# A nanobody at the strand edge of a PepSY domain

The surface this nanobody covers is made of a β-strand, the loop leading into it and the neighbouring face of a helix. It belongs to a PepSY domain-containing protein from a Chloroflexota bacterium.

Target sequence: MISRERAIEIARAEIENQGVMSLEGRDTVAEVDGDELHVYFPISDSKNRGGEPHVRISLAGGEVTDVRYTQ

Starting nanobody: DVQLVESGGGLVQPGGSLRLSCAASGDSFIELYRGWYRQAPGKQRELVATIDSYGNTNYADSVKGRFTISRDNAKNTVYLQMNSLRPEDTAVYYCNALLELRPNVNLRYWGQGTLVTVSS

Predicted starting complex, target first:
Amino acid sequence: MISRERAIEIARAEIENQGVMSLEGRDTVAEVDGDELHVYFPISDSKNRGGEPHVRISLAGGEVTDVRYTQ
Amino acid sequence: DVQLVESGGGLVQPGGSLRLSCAASGDSFIELYRGWYRQAPGKQRELVATIDSYGNTNYADSVKGRFTISRDNAKNTVYLQMNSLRPEDTAVYYCNALLELRPNVNLRYWGQGTLVTVSS
């Protein structure tokens, strides 16, 4: 098992490594979903709409199980 | 870790009232807001009401004037007073909390849900 804090760090690193969207100006939100952590990055300024990154990480081993970018 | 527990659901006739409660327990975090969502069979979960840490409230159009969200900080509990209930209010009601772990990093928690059935 890994901590939520460690899983959040893994999720942020994954988005930065992919280079599709910047995390600058975005909040980080995490919620537990079974044995995974769902981490996503809404724009901090709610007036600015755009896609946001979503990552799922296994809390058992820290594996990234899903990455998607929403509209 | 934080747990949210809903209570107060049940069977009620149209025009009736129910008061839902959502008690939070566990680790102490800065609370950004609490909310109520609902999910009717075959539908997506939808927002019902929110209350932020300053007491500002927001409501879905379908419940404005009938539902009131409130908070008792001493009991770490949020309430949803539901008046003039209609059959279309039938759903599982979930409470939700957004808590600050650190600046710009937040944790979202969901309760297990409480069933509200409005039927004659």

Numbering is sequential along each chain, with no antibody scheme applied. At the start, binder residues 104, 106 and 108 in CDR3 form backbone hydrogen bonds with target Thr28 and Ala30, while binder Asp1 and Tyr109 engage target Arg4 on the helix.

All structures here are predictions, and effects on binding are inferred from how their interfaces score, without any measurement. Each step makes substitutions in the best design so far, called the reference, and is compared with it.

## Step 1: Asn106→Ala, Tyr109→Trp

What follows when CDR3 loses an amide and gains a larger ring?

Result: Predicted affinity increases, and this becomes the reference. Ala106 keeps both backbone bonds to target Thr28 and Ala30, which need no amide side chain. Trp109 trades tyrosine's hydrogen bond to target Arg4 for nonpolar contact with Val32. Binder Leu107 now meets target Arg4, and binder Arg108 adds a backbone bond to Val32. The longer strand pairing may explain the gain.

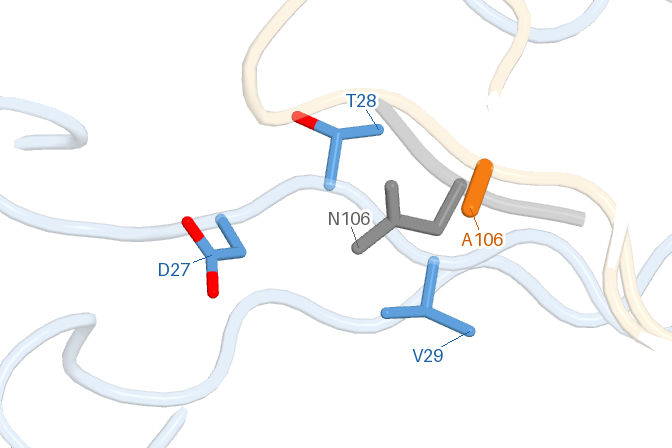
Asn106→Ala near target Asp27, Thr28 and Val29, with the old side chain gray, the new one orange and target residues blue. The close-ups each come from a single predicted structure, whose polar contacts are dashed; some don't hold up in repeat predictions, and the text doesn't count them.

## Step 2: Leu101→Phe, Arg102→His, Val105→Ile, Leu107→Phe

How does CDR3 fare with more nonpolar bulk and one less charge?

Result: The modelled interaction gets much weaker. Phe107 extends leucine's contact with target Arg4 to Ile8 and Ala30, and Phe101 stays marginal. However, His102 loses arginine's salt bridge to target Glu9, and Ile105 only grazes Ile8 and Thr28, where valine sat snugly. These losses probably outweigh the added ring contact.

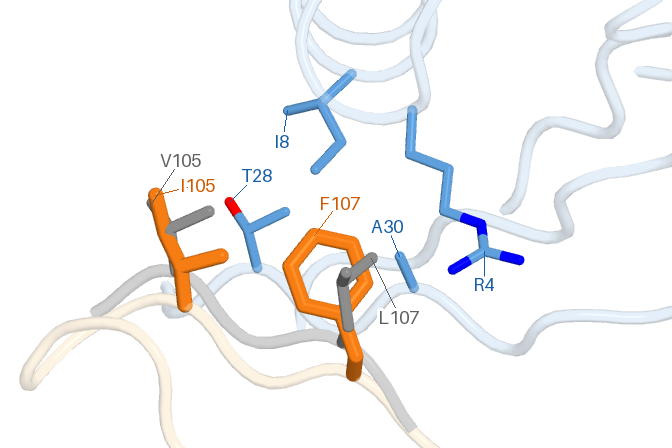
Leu107→Phe and Val105→Ile with target Arg4, Ile8, Thr28 and Ala30.

## Step 3: Ser53→Arg, Leu107→Tyr

What about a charge in CDR2 and a phenol ring in CDR3?

Result: The variant is inferior by the score. Binder position 53 stays clear of the target, while Tyr107 keeps leucine's contact with target Arg4 and adds Ala30. Its neighbours lose ground: Asn104 no longer rests against target Asp27, Val105 leaves Ile8, and Arg108 drops its backbone bond to Val32.

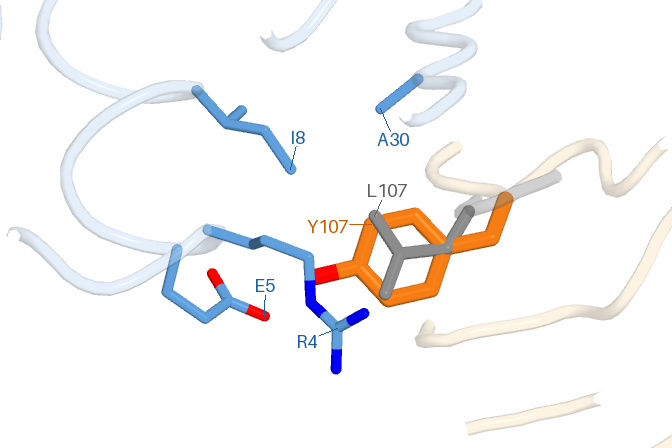
Leu107→Tyr with target Arg4, Glu5, Ile8 and Ala30.

## Step 4: Leu98→Pro, Trp109→Tyr

What happens with proline early in CDR3 and tyrosine restored at its end?

Result: The modelled interface deteriorates sharply, and the binder cannot be placed reliably. Trp109 had covered target Val32, whereas Leu98 had no lasting contact. Proline may distort the base of the loop, but its effect cannot be separated from that of the smaller ring.

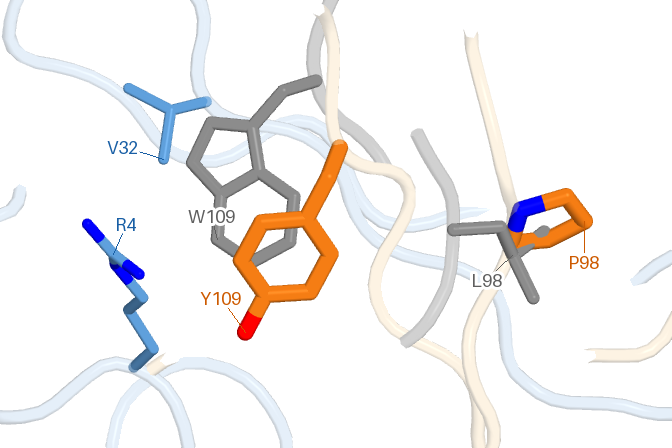
Trp109→Tyr and Leu98→Pro with target Arg4 and Val32.

## Step 5: Ser28→Thr, Leu107→Tyr

How does the same tyrosine do alongside a conservative CDR1 substitution?

Result: Predicted affinity decreases. Binder residue 28 is off the interface in both forms. Tyr107 reaches target Ile8 and Ala30 as well as Arg4, but binder Val105 loses Ile8, and both Arg108 and Trp109 lose their hold on target Val32. One residue's gains seem to come at its neighbours' expense.

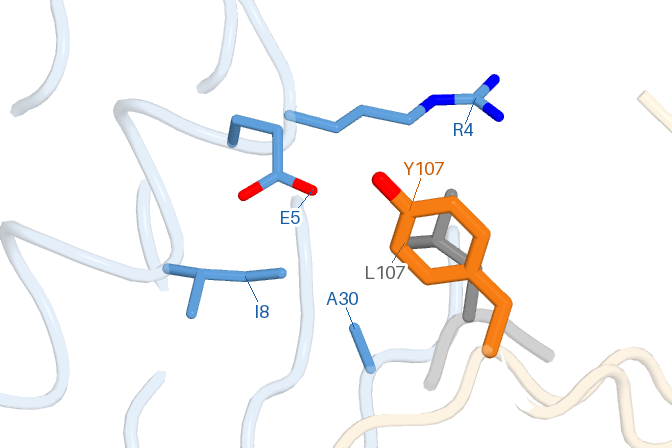
Leu107→Tyr beside target Arg4, Glu5, Ile8 and Ala30.

## Step 6: Arg102→Ser, Asn104→Ser, Leu107→Met, Arg108→Gln

What is the effect of making CDR3 less positive and more flexible?

Result: The variant is far inferior by the score, with no dependable binding geometry. In the reference, Arg102 pairs with target Glu9, Asn104 bonds to Asp27, Leu107 lies against Arg4, and Arg108 against Glu31. Removing two positive charges beside acidic residues is a plausible cause.

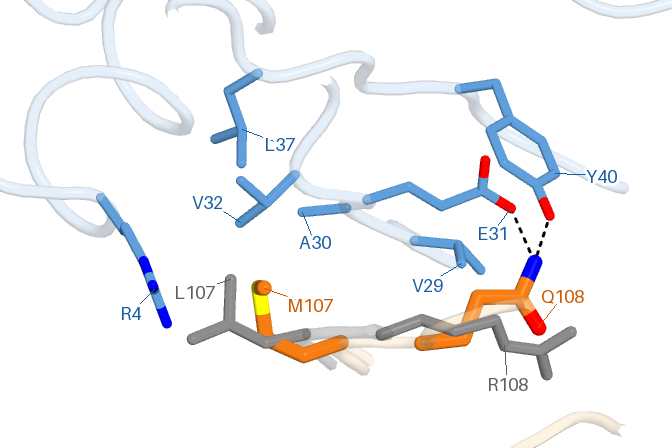
Arg108→Gln and Leu107→Met with target Arg4, Ala30, Glu31, Val32 and Tyr40.

## Step 7: Ile30→Lys, Ser53→Arg, Tyr54→Gly, Leu107→Tyr

What if step 3's pair is joined by further substitutions in CDR1 and CDR2?

Result: The modelled interaction gets stronger, and all four are carried forward. Tyr107 again adds target Ala30 to Arg4, with the same neighbouring losses as in step 3. The difference from that step lies in binder Lys30 and Gly54, yet neither position holds the target before or after. The contacts leave this gain unexplained.

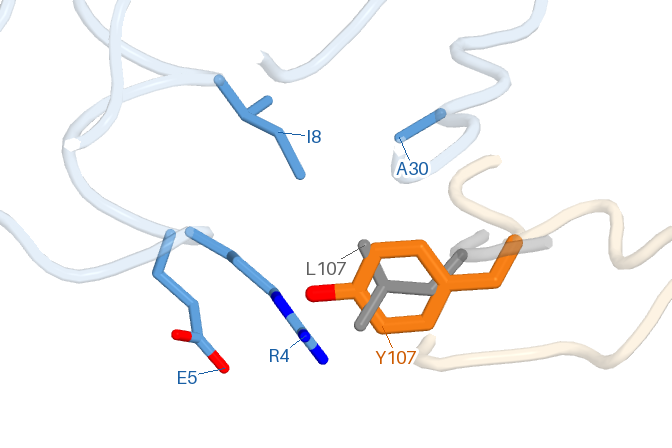
Leu107→Tyr next to target Arg4, Glu5, Ile8 and Ala30.

## Step 8: Glu31→Gln, Pro103→Lys

What comes of neutralizing an acid in CDR1 and replacing CDR3's proline?

Result: Predicted affinity decreases greatly. Neither binder position has a persistent target contact in either design. Binder Arg108 no longer lies against the target's own Glu31, which suggests an indirect shift but hardly explains so large a drop.

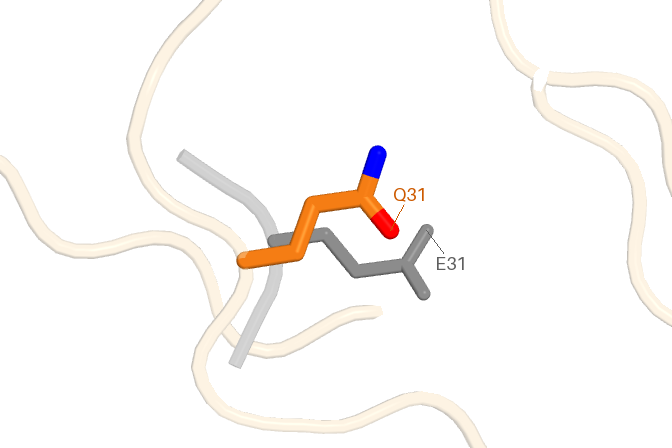
Binder Glu31→Gln, with no target residue near enough to draw.

## Step 9: Leu98→Lys, Asn104→Thr, Val105→Leu, Tyr107→Leu

How does CDR3 respond to a lysine at its base and three reshaped side chains?

Result: The modelled interface deteriorates badly. Lys98 gives up the contact that leucine now makes with target Val29. Thr104 touches target Asp27 without asparagine's hydrogen bond, and Leu107 merely brushes Arg4, Ile8 and Ala30. Gains elsewhere do not compensate: binder Leu105 reaches Ile8, Arg108 regains its Val32 backbone bond, and Trp110 meets target Glu31.

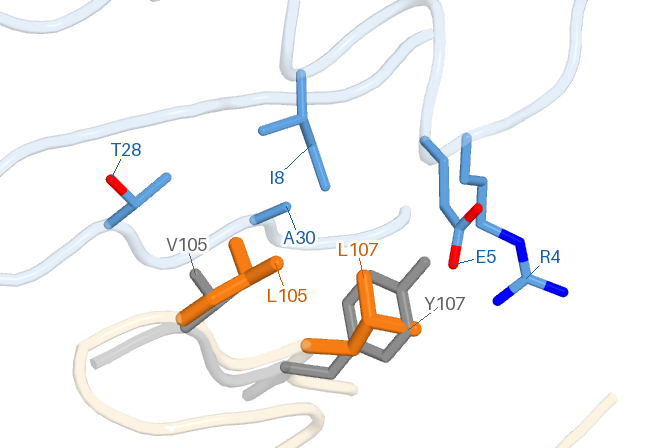
Tyr107→Leu and Val105→Leu with target Arg4, Ile8, Thr28 and Ala30.

## Step 10: Leu98→Ile, Leu101→Tyr, Asn104→Ser, Tyr107→Arg

What happens when arginine replaces a CDR3 ring and three other side chains change shape?

Result: Predicted affinity falls steeply, and the prediction settles on no trustworthy arrangement. Tyr107 had lain against target Arg4, where a second arginine could be repelled. Serine may also be too short to copy Asn104's bond to target Asp27.

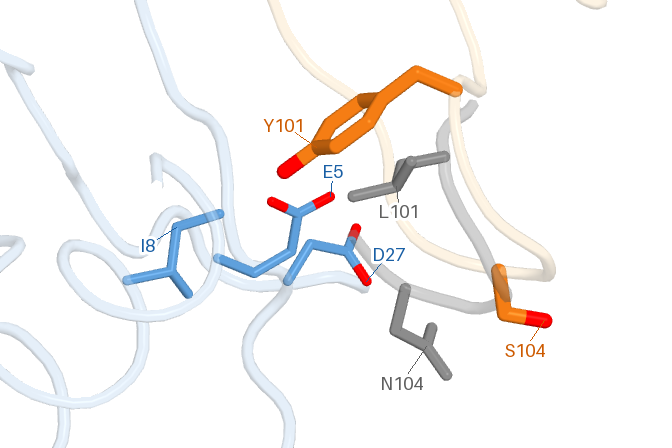
Asn104→Ser and Leu101→Tyr, overlaid on the reference pose, with target Glu5, Ile8 and Asp27.

## Step 11: Leu101→Gly, Asn104→Tyr, Val105→Asn, Tyr107→Phe

How does redistributing bulk and polarity along CDR3 work out?

Result: The modelled interaction weakens greatly, leaving the binder's position uncertain. Asn104 had bonded to target Asp27, and Val105 had rested against Thr28. Asparagine favors strand geometry less than valine does, and glycine adds flexibility, so the loop may lose its shape.

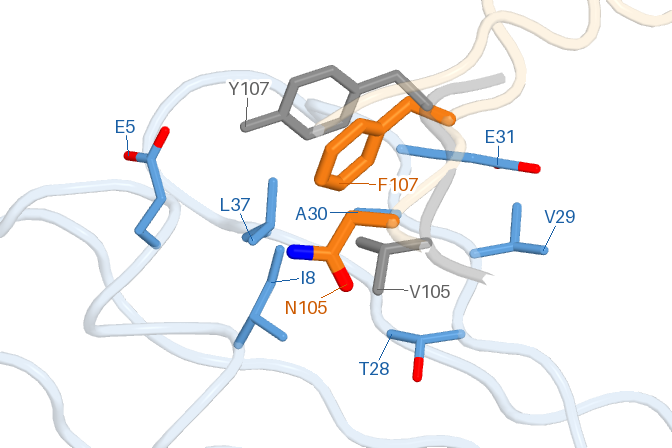
Tyr107→Phe and Val105→Asn, overlaid on the reference pose, with target Ile8, Thr28 and Ala30.

## Step 12: Asn104→Asp, Val105→Asn, Tyr107→Asp, Arg108→Lys

What do two acids and two other polar substitutions do in the pairing strand?

Result: By the score this is far inferior, and no reliable complex emerges. Asp104 would put a negative charge beside target Asp27, where asparagine made a hydrogen bond. Asp107 removes the ring from target Arg4 and Ala30, and Lys108 may not reproduce arginine's bond to Tyr40.

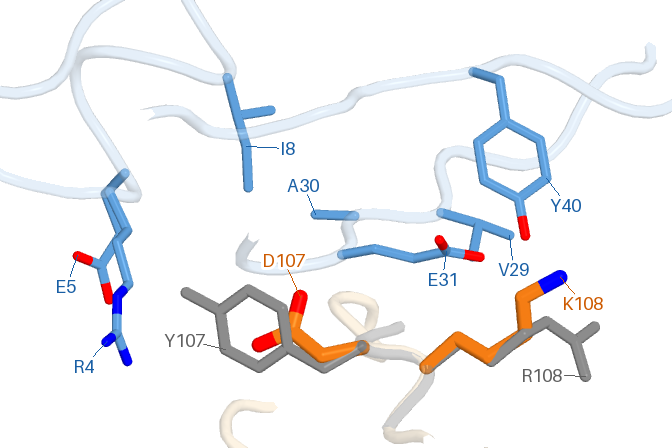
Arg108→Lys and Tyr107→Asp, overlaid on the reference pose, with target Arg4, Ala30, Glu31 and Tyr40.

## Step 13: Leu98→Met, Asn104→Gln, Val105→Thr, Trp109→Asp

What results from three mild CDR3 substitutions plus an acid in place of tryptophan?

Result: The modelled interface deteriorates markedly. Met98 and Thr105 preserve the contacts with target Val29 and Thr28. Gln104 keeps its backbone bond but misses target Asp27, and Asp109 abandons Val32, although binder Tyr107 spreads to target Glu31 and Val32. Losing tryptophan's broad nonpolar face is a likely contributor.

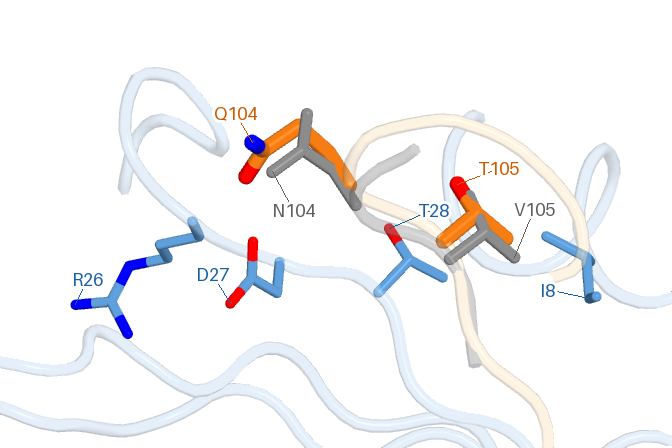
Asn104→Gln and Val105→Thr with target Ile8, Arg26, Asp27 and Thr28.

## Step 14: Leu98→Ser, Leu101→Pro, Val105→Ile, Arg108→Gln

What if both early CDR3 leucines are replaced along with two strand residues?

Result: Predicted affinity decreases sharply, and the docking is too uncertain to interpret. Serine offers little to target Val29, which Leu98 covered, and proline could redirect the loop. Arg108's contacts with target Glu31 and Tyr40 are also at stake.

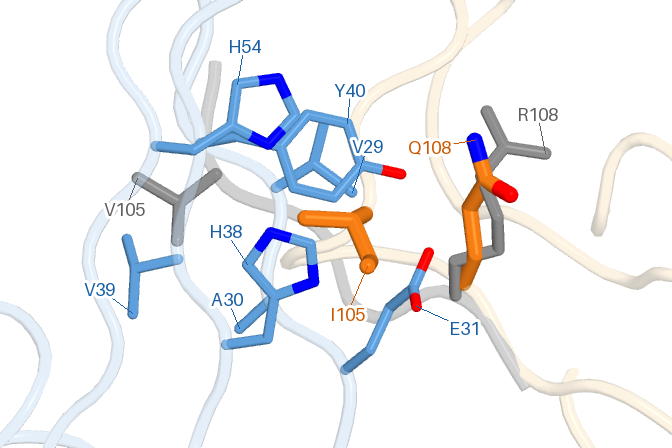
Arg108→Gln and Val105→Ile, overlaid on the reference pose, with target Val29, Ala30, Glu31 and Tyr40.

## Step 15: Leu98→Phe, Leu101→Tyr, Tyr107→His, Arg108→Phe

How do four new rings suit CDR3?

Result: The modelled interaction becomes far weaker, with no well-defined placement. Arg108 had lain along target Glu31 and hydrogen-bonded to Tyr40, a bond phenylalanine's side chain cannot make. The other rings may fit poorly near target Val29, Glu5 and Arg4.

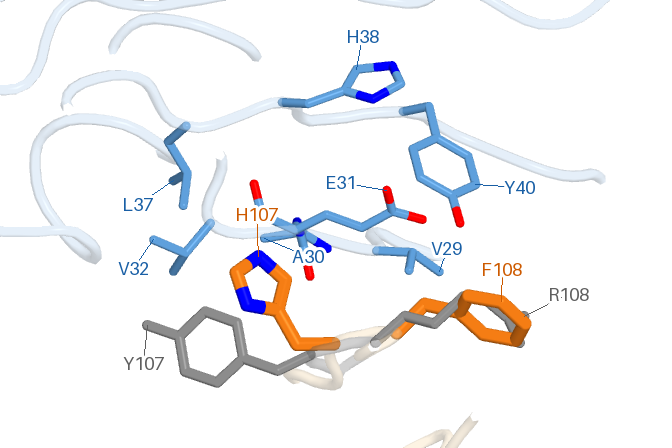
Arg108→Phe and Tyr107→His, overlaid on the reference pose, with target Ala30, Glu31, Val32 and Tyr40.

## Step 16: Asn104→Tyr, Val105→Gly, Tyr107→Pro, Arg108→Leu

What happens when glycine and proline enter the strand between two bulky residues?

Result: The variant is far inferior by the score and has no credible bound arrangement. This stretch had paired with target Thr28 and Ala30, and both glycine and proline tend to destabilize strands. Leu108 also lacks a polar group for target Tyr40.

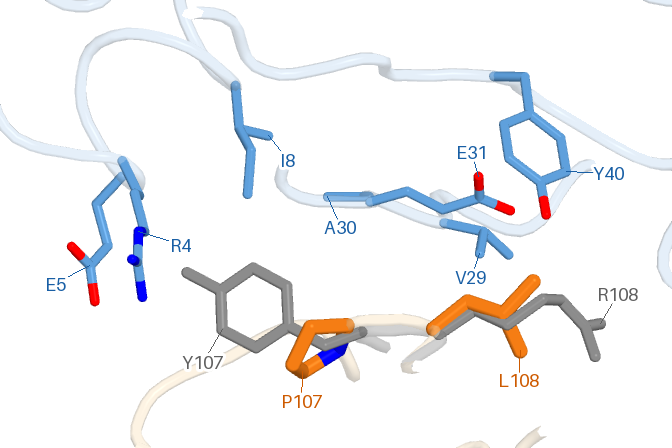
Arg108→Leu and Tyr107→Pro, overlaid on the reference pose, with target Arg4, Ala30, Glu31 and Tyr40.

## Step 17: Phe29→Tyr, Glu100→Arg, Leu101→Ala, Pro103→Lys

What comes of a CDR1 hydroxyl and a more positive first half of CDR3?

Result: The modelled interface improves, making this the reference. None of the new residues holds the target: Ala101 loses leucine's faint touch on target Glu5, and binder Val105 slips off Thr28. Added positive charge may suit this acidic target, but Lys103 also features in step 8's decline, so the cause remains open.

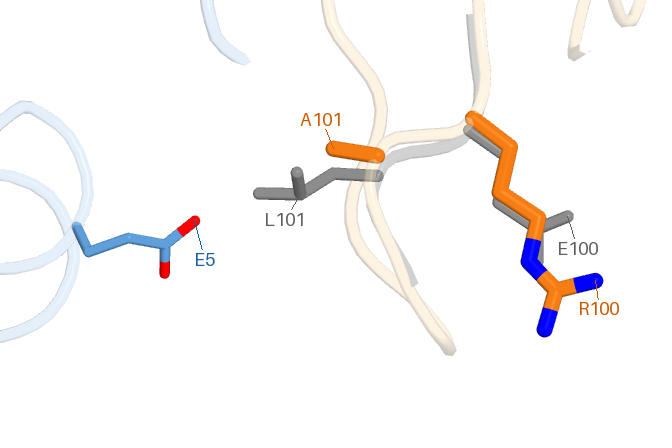
Leu101→Ala and Glu100→Arg with target Glu5.

## Step 18: Asn104→Arg, Arg108→Asn

What if an amide and an arginine exchange places in CDR3?

Result: Predicted affinity increases, and both substitutions are kept. Arg104 retains the backbone bond to target Thr28 and reaches Gly25, lying against it and bonding to its backbone. Asn108 replaces arginine's salt bridge to target Glu31 with a hydrogen bond, keeping the Ala30 and Tyr40 bonds. Binder Leu98 regains target Val29. The pair seems to extend the interface at little cost.

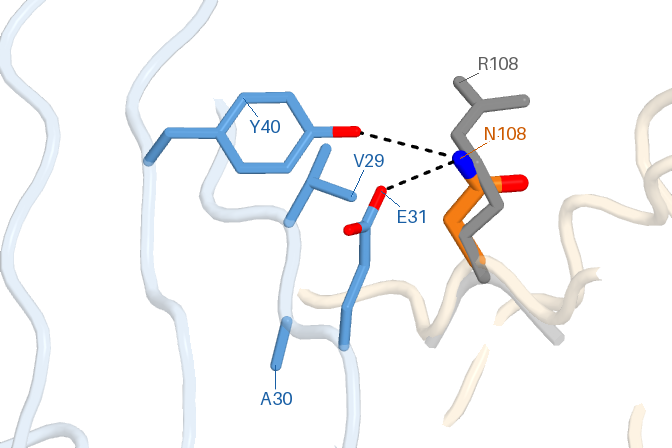
Arg108→Asn with target Val29, Ala30, Glu31 and Tyr40.

## Step 19: Arg104→Pro, Tyr107→Thr

How do two compact side chains fare at these CDR3 positions?

Result: The modelled interaction gets much weaker, and the complex cannot be predicted with confidence. Proline lacks both a backbone NH for strand pairing near target Thr28 and arginine's reach to Gly25. Threonine is probably too small to span target Arg4, Ala30 and Val32 as tyrosine did.

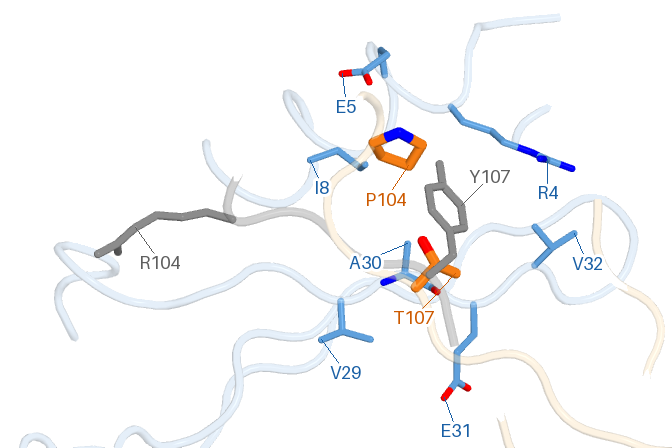
Arg104→Pro and Tyr107→Thr, overlaid on the reference pose, with target Arg4, Ala30 and Val32.

## The resulting design

The best design is that of step 18, which also carries the substitutions of steps 1, 7 and 17. It is far superior to the start by the score, and its interface is confidently predicted.

Final sequence: DVQLVESGGGLVQPGGSLRLSCAASGDSYKELYRGWYRQAPGKQRELVATIDRGGNTNYADSVKGRFTISRDNAKNTVYLQMNSLRPEDTAVYYCNALLRARKRVAYNWWGQGTLVTVSS

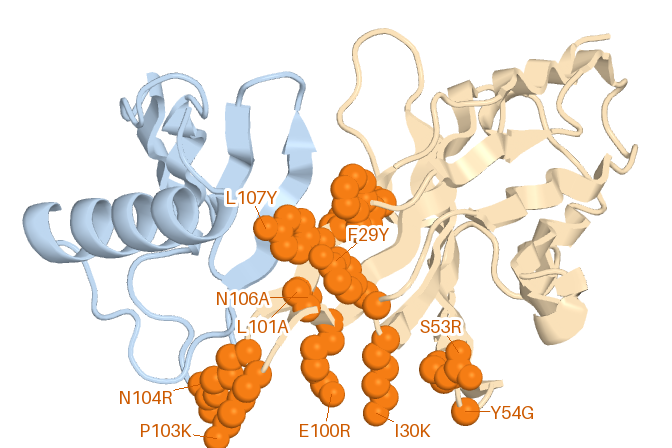
The whole final complex, with the target pale blue, the binder pale orange and side chains that differ from the start as orange spheres.

## What does this target want from a binder?

The predictions favor a CDR3 strand whose residues 104, 106 and 108 pair with the backbone of target Thr28 and Ala30. Alanine suffices at binder position 106. A long hydrogen-bond donor at 104 can reach target Gly25, and asparagine at 108 suits Glu31 and Tyr40.

Nonpolar contact comes from binder Leu98 against target Val29, Tyr107 across Arg4, Ala30 and Val32, and Trp109 against Val32, although Tyr107 is favored only in one of the combinations that introduce it. At the edges, binder Asp1 and Arg102 form salt bridges with target Arg4 and Glu5, and framework Trp110 hydrogen-bonds to target Glu31.

The predictions disfavor proline or glycine in the pairing strand, acids at binder positions 104, 107 or 109, purely nonpolar side chains at 108, and replacing Leu98, Arg102 or Val105. Every step combines substitutions, so these preferences are inferences about groups of changes.